The starting design was a 68-residue minibinder against a MobA-like NTP transferase domain-containing protein from Coprobacillaceae. All structures and binding effects described here were computed, not measured.

Target sequence: MNKTYIIYLASGNSRRFKENKLLFPFQNKPLYQHALDLILKEYDHVIVVSQYNEILQYASQRGATSILCLESIHGLSYSIKAVVNYLNTLEKPFRMIFMVADQPYISMNTIDKLMHTKHKLASCAYKDKVGNPTLFDSSYIPELLLLKQDQGGRKVLNKHPDEVEYIQVENIRELYDIDYQEDLKQLQ

Starting design: DLRRRLRAAARELGVDPDRYDFSPEAARRPGASLDILFPESFNPDHPAVRELHDLLKALGFSFTFVIE

Structure prediction before any mutation:
């Protein structure tokens, strides 16, 4: 199996939110730490992308590679391209699993399924709902580098529907992201 | 000179500018990207961070800021 990097996208930028939701408490620690602590405990190749000093220092102190992306406020594609540019200098082939920091319920079982896929493209799903995390083989780096503004890896997956494996999660809550304080009240 | 300012901003942040090829030829090389390595004591809020970022962009580099 090729080397796999887990890319933790922790830039979180809400135009309607005064503060970054990732830094707000969720079940006794900041939202961003839930899935991050899970992967840092089990995997050696974790990369965290953020513009926030707290998140970058937390991750680097715990063995992750931290990437500062000041342009992440301009859209998701900027965070993706920052880490892809870094990885593109490494020996190929490898795989990339993209996670988002606002999905606190993602499970290790789901991540392990992504790690063991034979496909070059994968996405998590529950029935007909698709979501993160997603997996890309390094051969898709040229397409990831073409993303613009708020576009994410979903745009690449949508161009190759017959090549994507859909990894079924056990509970739909694994796909839930936390957007606003009302969402936090509902999901606790 | 933008390159002189770039080197000064890098030094202020604890980055050795002599580890990198900041030439115009390097900026134009297709597919190239600079991995700018910051020390663990690095402060991402330092005002020179934005200056370094903007100078690298103005000079046409692709780059990634990495904290070890």
């Amino acid at each position: 199996m090729n080397k796999t990097y887990i890319i933790y996208l922790a830039s979180g930028n809400s135009r309607r939110f005064k503060e970054n939701k990732l830094l707000f408490p969720f079940q006794n620690k900041p939202l961003y730490q839930h899935a991050l602590d899970l992967i840092l405990k089990e995997y050696d190749h974790v990369i965290v992308v953020s513009q926030y000093n707290e998140i970058l220092q937390y991750a680097s102190q715990r063995g992750a590679t931290s990437i500062l992306c000041l342009e992440s406020i301009h859209g998701l594609s900027y965070s993706i391209k920052a880490v892809v540019n870094y990885l593109n200098t490494l020996e190929k082939p490898f795989r990339m699993i993209f996670m988002v920091a606002d999905q606190p319920y993602i499970s290790m079982n789901t991540i392990d399924k992504l790690m063991h896929t034979k496909h070059k493209l994968a996405s998590c799903a529950y029935k007909d709902k698709v979501g993160n995390p997603t997996l890309f083989d390094s051969s898709y780096i040229p397409e990831l580098l073409l993303l613009k503004q708020d576009q994410g890896g979903r745009k690449v997956l949508n161009k190759h529907p017959d090549e994507v494996e859909y990894i079924q999660v056990e509970n739909i809550r694994e796909l839930y992201d936390i957007d606003y304080q009302e969402d936090l009240k509902q999901l606790q | 000179d933008l390159r002189r300012r770039l080197r000064a901003a890098a030094r202020e942040l604890g980055v050795d500018p002599d580890r990198y090829d900041f030439s115009p030829e390097a900026a134009r090389r297709p597919g190239a990207s600079l991995d700018i390595l910051f020390p663990e004591s690095f402060n991402p809020d330092h005002p020179a961070v934005r200056e370094l970022h903007d100078l690298l962009k103005a000079l046409g580099f692709s780059f990634t800021f990495v904290i070890e």

The binder's second strand paired with a target strand, making backbone hydrogen bonds from F65 to target L68 and from I67 to target S66. Along it, T64 lay against target I67 and Y86 and hydrogen-bonded to the target's A82 backbone, F65 covered target L68, V66 met target Y86, and I67 reached target L56.

From the binder's third helix, R50 and H53 rested on target L70, while K57 formed a salt bridge with target E71. Loop residues F42 and P44 gathered around target L68, and D35 on the first strand contacted target Y86 and T89. This was the first working design, and it was replaced only when a round improved on it.

In round 1, S33T rendered the binder neither more nor less potent in predicted binding. This loop serine had grazed target N85 and T89, and threonine grazed only N85. Binder T64 also lost its hydrogen bond to target A82, at no evident net cost. S33 stayed.

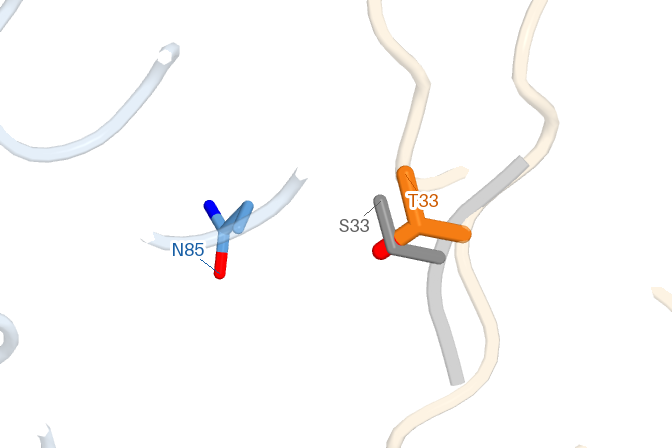
S33T beside target N85, with the old side chain in gray, the new one in orange and target residues in blue. Only one of the repeated predictions is pictured each time, with dashes for its possible hydrogen bonds; a bond that most other predictions lack is treated as absent in the text.

Predicted binding deteriorated after D45H in round 2. The loop aspartate had only brushed target N53, yet with histidine the binder could not be placed reliably. So faint a contact did not explain the loss.

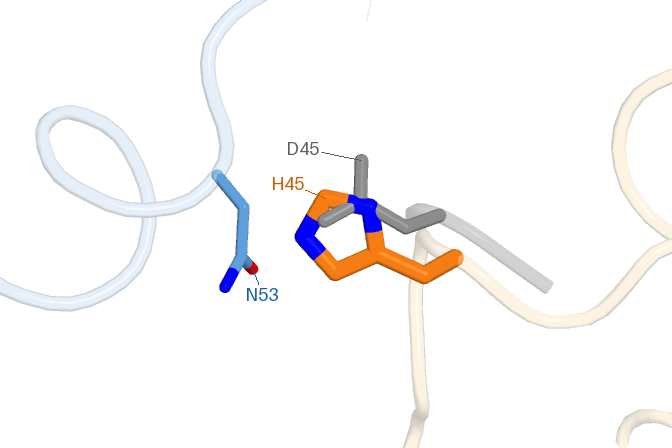
D45H near target N53.

Introduced together in round 3, P44L and F65V were a setback for modelled binding. The loop proline had sat against target N53 and L68, and the strand phenylalanine against that same L68. The variant had no dependable bound structure. Leucine may have crowded the loop, or valine left the target leucine less covered, but the two effects could not be separated.

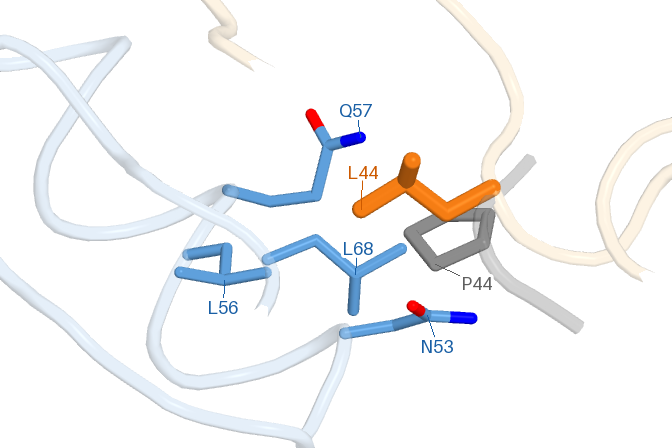
P44L among target N53, L56, Q57 and L68.

The mutation in round 4 was T64W, and the computed hold on the target became far looser. Threonine had combined a fit against target I67 and Y86 with a hydrogen bond to the target backbone. Tryptophan left the binding mode uncertain, probably because its large ring did not fit where the target's strand and helix meet.

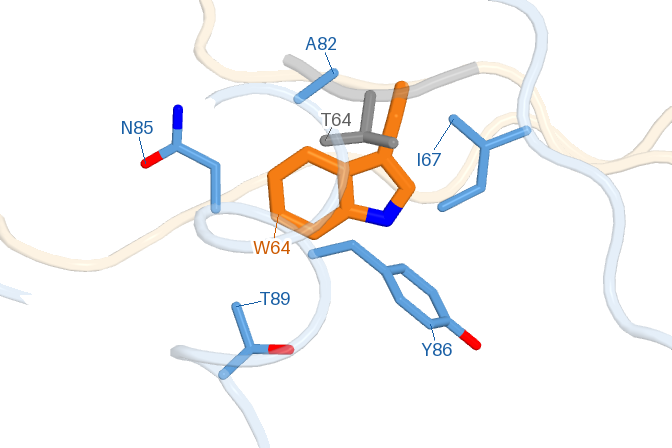
T64W with target I67, A82, N85, Y86 and T89.

In round 5, T64I made the binder a less potent partner in the prediction. Again no clear arrangement emerged. Isoleucine keeps threonine's branching but is larger and has no hydroxyl, so both substitutions suggested a site suited to a small, partly polar residue. Since round 1 had tolerated losing the hydrogen bond, size may have mattered more.

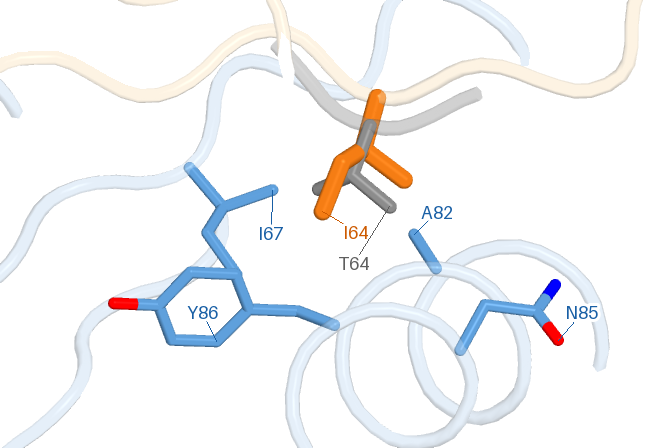
T64I with target I67, A82, N85 and Y86.

Modelled binding deteriorated sharply after V66E in round 6. Valine had pressed against target Y86 from the pairing strand, and the glutamate variant found no settled position. The likely cost was putting a charge where a nonpolar side chain had been shielding an aromatic ring.

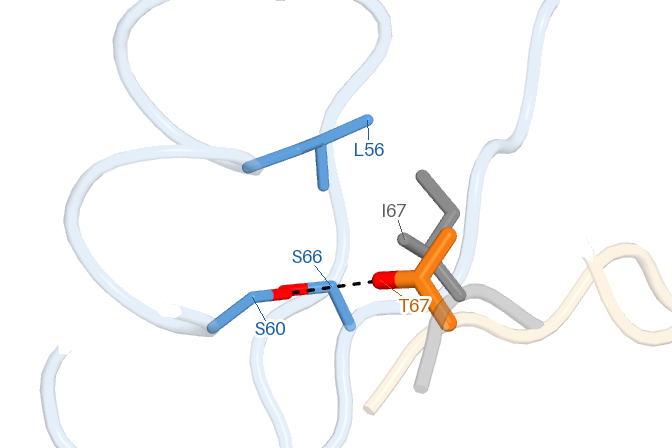
I67T near target L56, S60 and S66.

A correction to that numbering is needed: V66E belonged to round 8.

I have mismatched the order above, so the sequence resumes here from round 6, which introduced R50I and I67T; predicted binding deteriorated sharply. The helix arginine had lain on target L70 and the strand isoleucine on target L56 and S66, and no trustworthy complex resulted. Threonine would offer the target leucine less nonpolar surface, but neither mutation was tested alone.

Introduced in round 7, I67Y was a predicted setback for binding. Isoleucine's fit against target L56 and S66 gave way to an unresolved placement. A long aromatic side chain with a polar tip presumably suited this patch less than a compact aliphatic one.

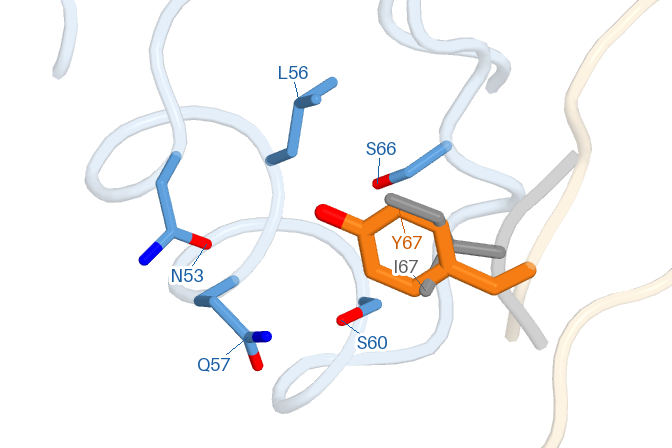
I67Y among target N53, L56, Q57, S60 and S66.

The mutation in round 8 was V66E, and the computed hold was far looser, consistent with target Y86 needing a nonpolar neighbour. The starting design remained the working design.

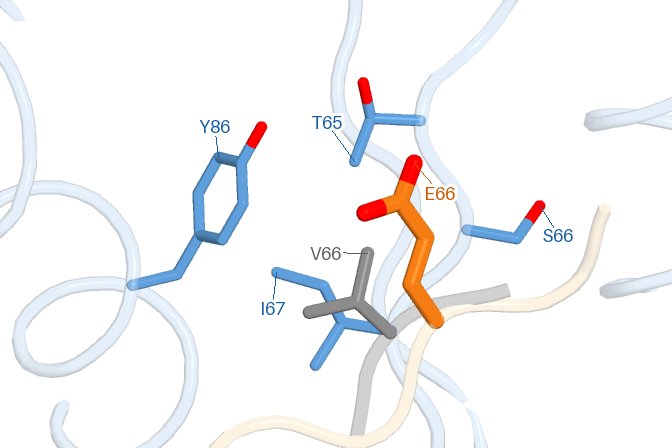
V66E facing target T65, S66, I67 and Y86.

In round 9, F42L rendered the binder more potent in predicted binding. Phenylalanine had leaned on target L68, whereas leucine only skimmed target N53, Q57 and L68. Lighter contact did not explain the gain, though a smaller residue may have let the loop settle more easily. F42L entered the working design.

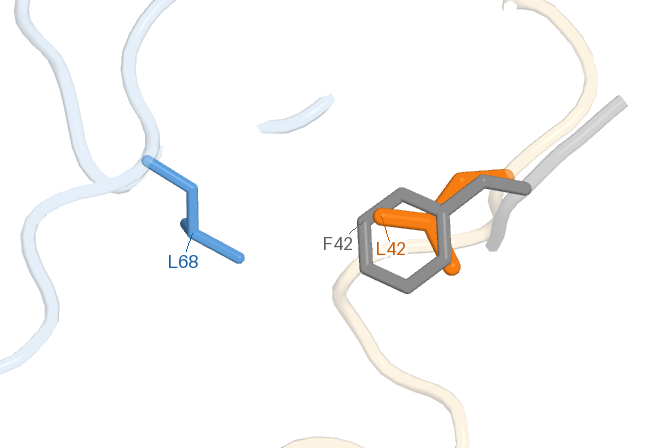
F42L beside target L68.

Computed binding deteriorated greatly after V66S and E68S in round 10. Serine at binder position 66 lost valine's contact with target Y86 and scarcely reached target S66 and I67. Binder position 68 made no lasting contact in either form, which pointed to the lost valine as the likelier cause.

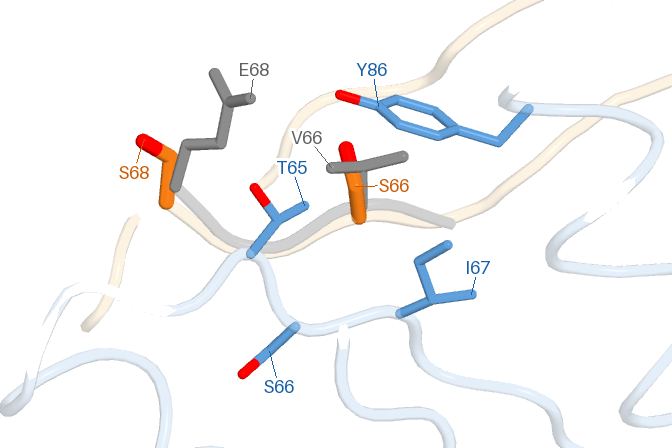
V66S and E68S with target T65, S66, I67 and Y86.

Introduced into the third helix in round 11, V49N and R50S were a large setback for expected binding. Valine had lightly touched target L68 and L70, and arginine had rested on the latter. The variant could not be positioned with confidence. Two short polar residues may have matched these leucines poorly or weakened the helix.

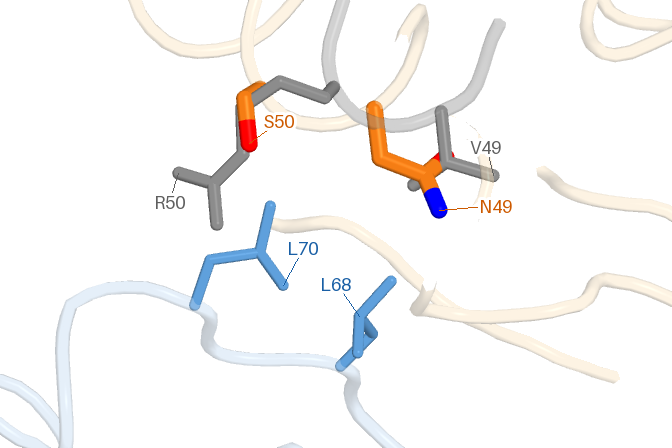
V49N and R50S near target L68 and L70.

The mutation in round 12 was V66S alone, and the predicted hold was far looser. No reliable complex formed in the model, and E68S was evidently not needed for a large loss. As with glutamate, a polar side chain seemed unable to replace valine against target Y86.

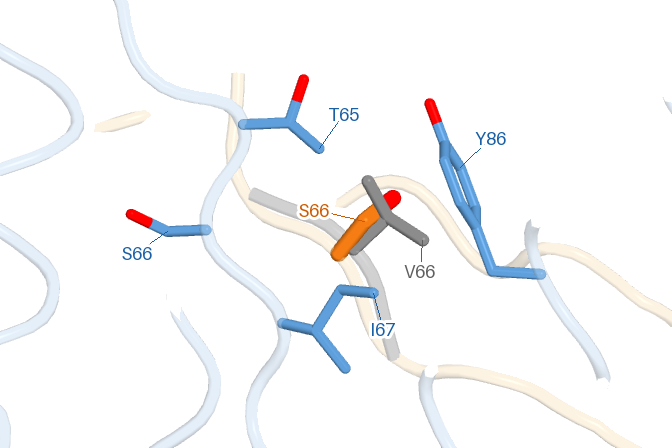
V66S with target T65, S66, I67 and Y86.

In round 13, E40G left the binder's predicted potency about the same. The loop glutamate had lain against target S60, while glycine made a backbone hydrogen bond to target Q57. One contact may have offset the other, and the mutation was not kept.

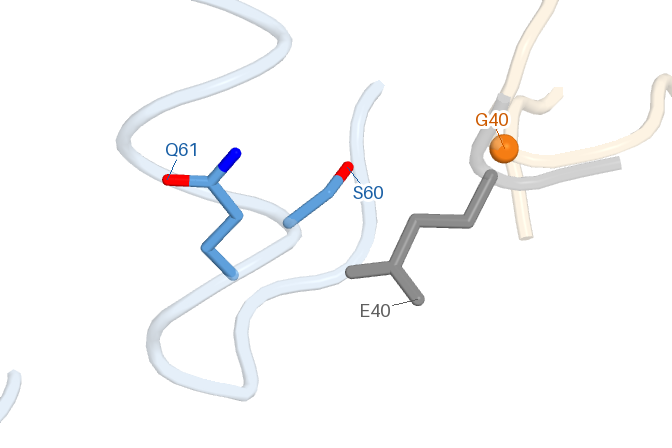
E40G near target S60 and Q61.

Modelled binding improved greatly after P44A in round 14. Alanine preserved proline's contacts with target N53 and L68 and added a backbone hydrogen bond to that asparagine. Replacing proline frees a backbone NH and relaxes the loop's geometry, either of which could have allowed the bond. P44A joined F42L in the working design.

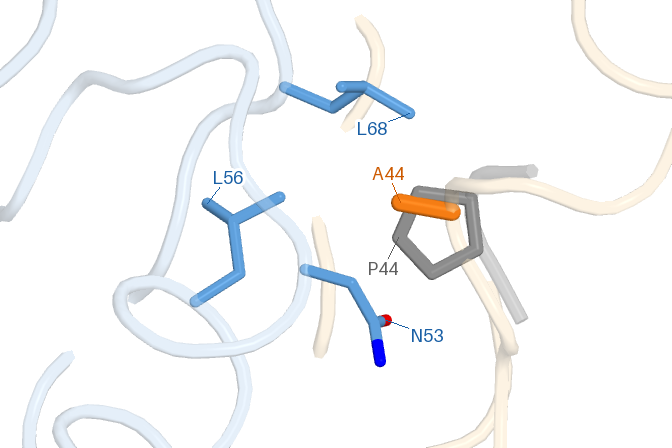
P44A with target N53, L56 and L68.

Introduced in round 15, A44F was a large setback for computed binding. Phenylalanine kept alanine's contacts and also reached target L56. Binder F38 gained contact with target L68, and binder N43 and D45 hydrogen-bonded to target N53. However, binder I67 lost its contact with target L56, suggesting that the ring had displaced an interaction worth more than those it added. A44 stayed.

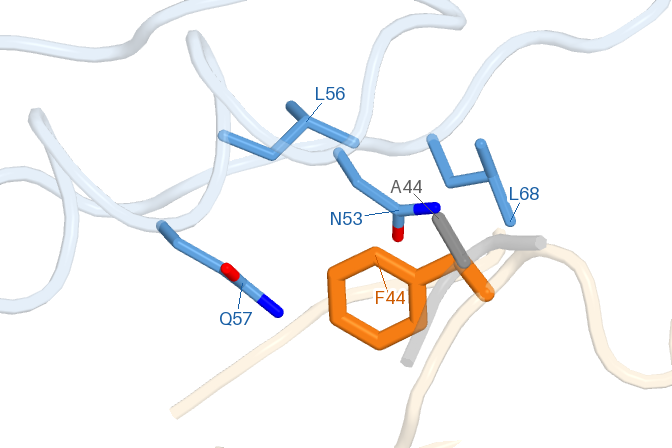
A44F among target N53, L56, Q57 and L68.

The mutation in round 16 was R50P, and the expected hold was neither tighter nor looser. Proline kept little of arginine's contact with target L70, but binder V49 now lay against that leucine, perhaps compensating. Arginine thus seemed dispensable, hinting that I67T and V49N had contributed to the earlier paired losses. R50P was not carried forward.

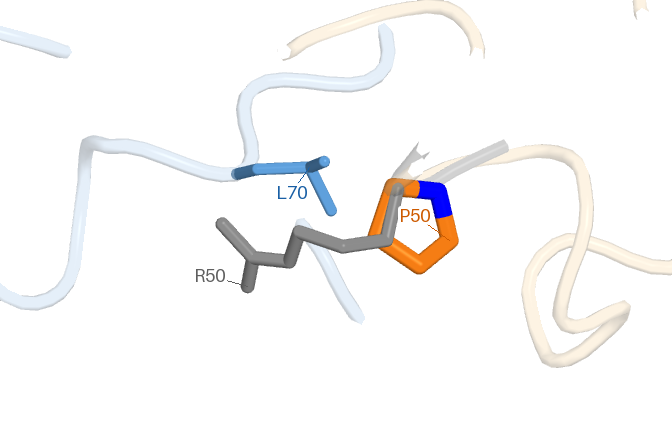
R50P beside target L70.

In round 17, S33H and E40R rendered the binder more potent in predicted binding. Serine by then had no consistent target contact, whereas histidine settled against target N85. Glutamate had touched target S60 and hydrogen-bonded with target Q57 and Q61, while arginine only grazed the serine. The histidine contact was a plausible source of the gain, but neither mutation was isolated. Both were kept.

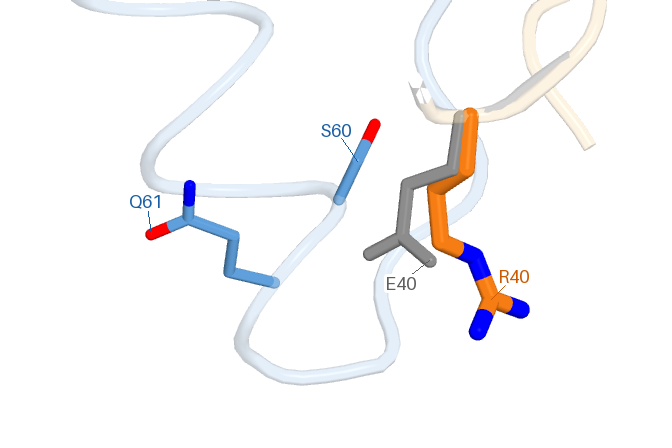
E40R near target S60 and Q61.

The best design carried S33H, E40R, F42L and P44A. It had a confidently modelled interface and was predicted to bind far better than the start.

Final design: DLRRRLRAAARELGVDPDRYDFSPEAARRPGAHLDILFPRSLNADHPAVRELHDLLKALGFSFTFVIE

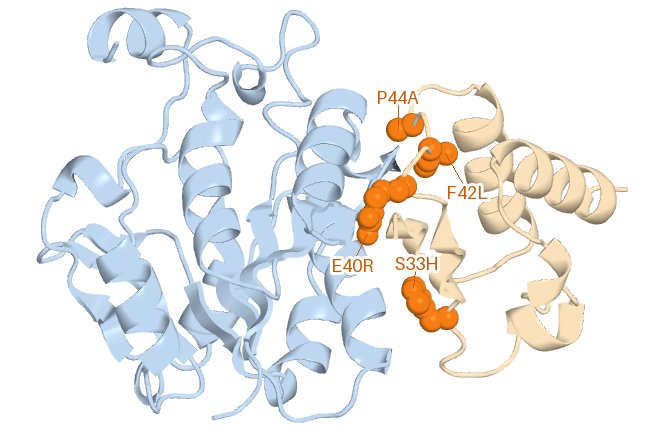
The whole final complex, with the target in pale blue, the binder in pale orange and the side chains that differ from the start as orange spheres.

The predictions favored a binder strand paired with target S66 and L68. It needed a small threonine at 64, a nonpolar valine at 66 against target Y86 and an aliphatic isoleucine at 67 against target L56, with F65 retained over target L68. In the loop, they favored leucine at 42 and a small alanine at 44 whose backbone could bond to target N53. Binder H53 and K57 engaged target L70 and E71, and binder D35 met target Y86, though none of these was varied. H33 and R40 were favored as a pair.

The predictions argued against bulk at binder positions 44, 64 and 67, polar or charged residues at 66, histidine at 45, and short polar residues at 49 and 50 together.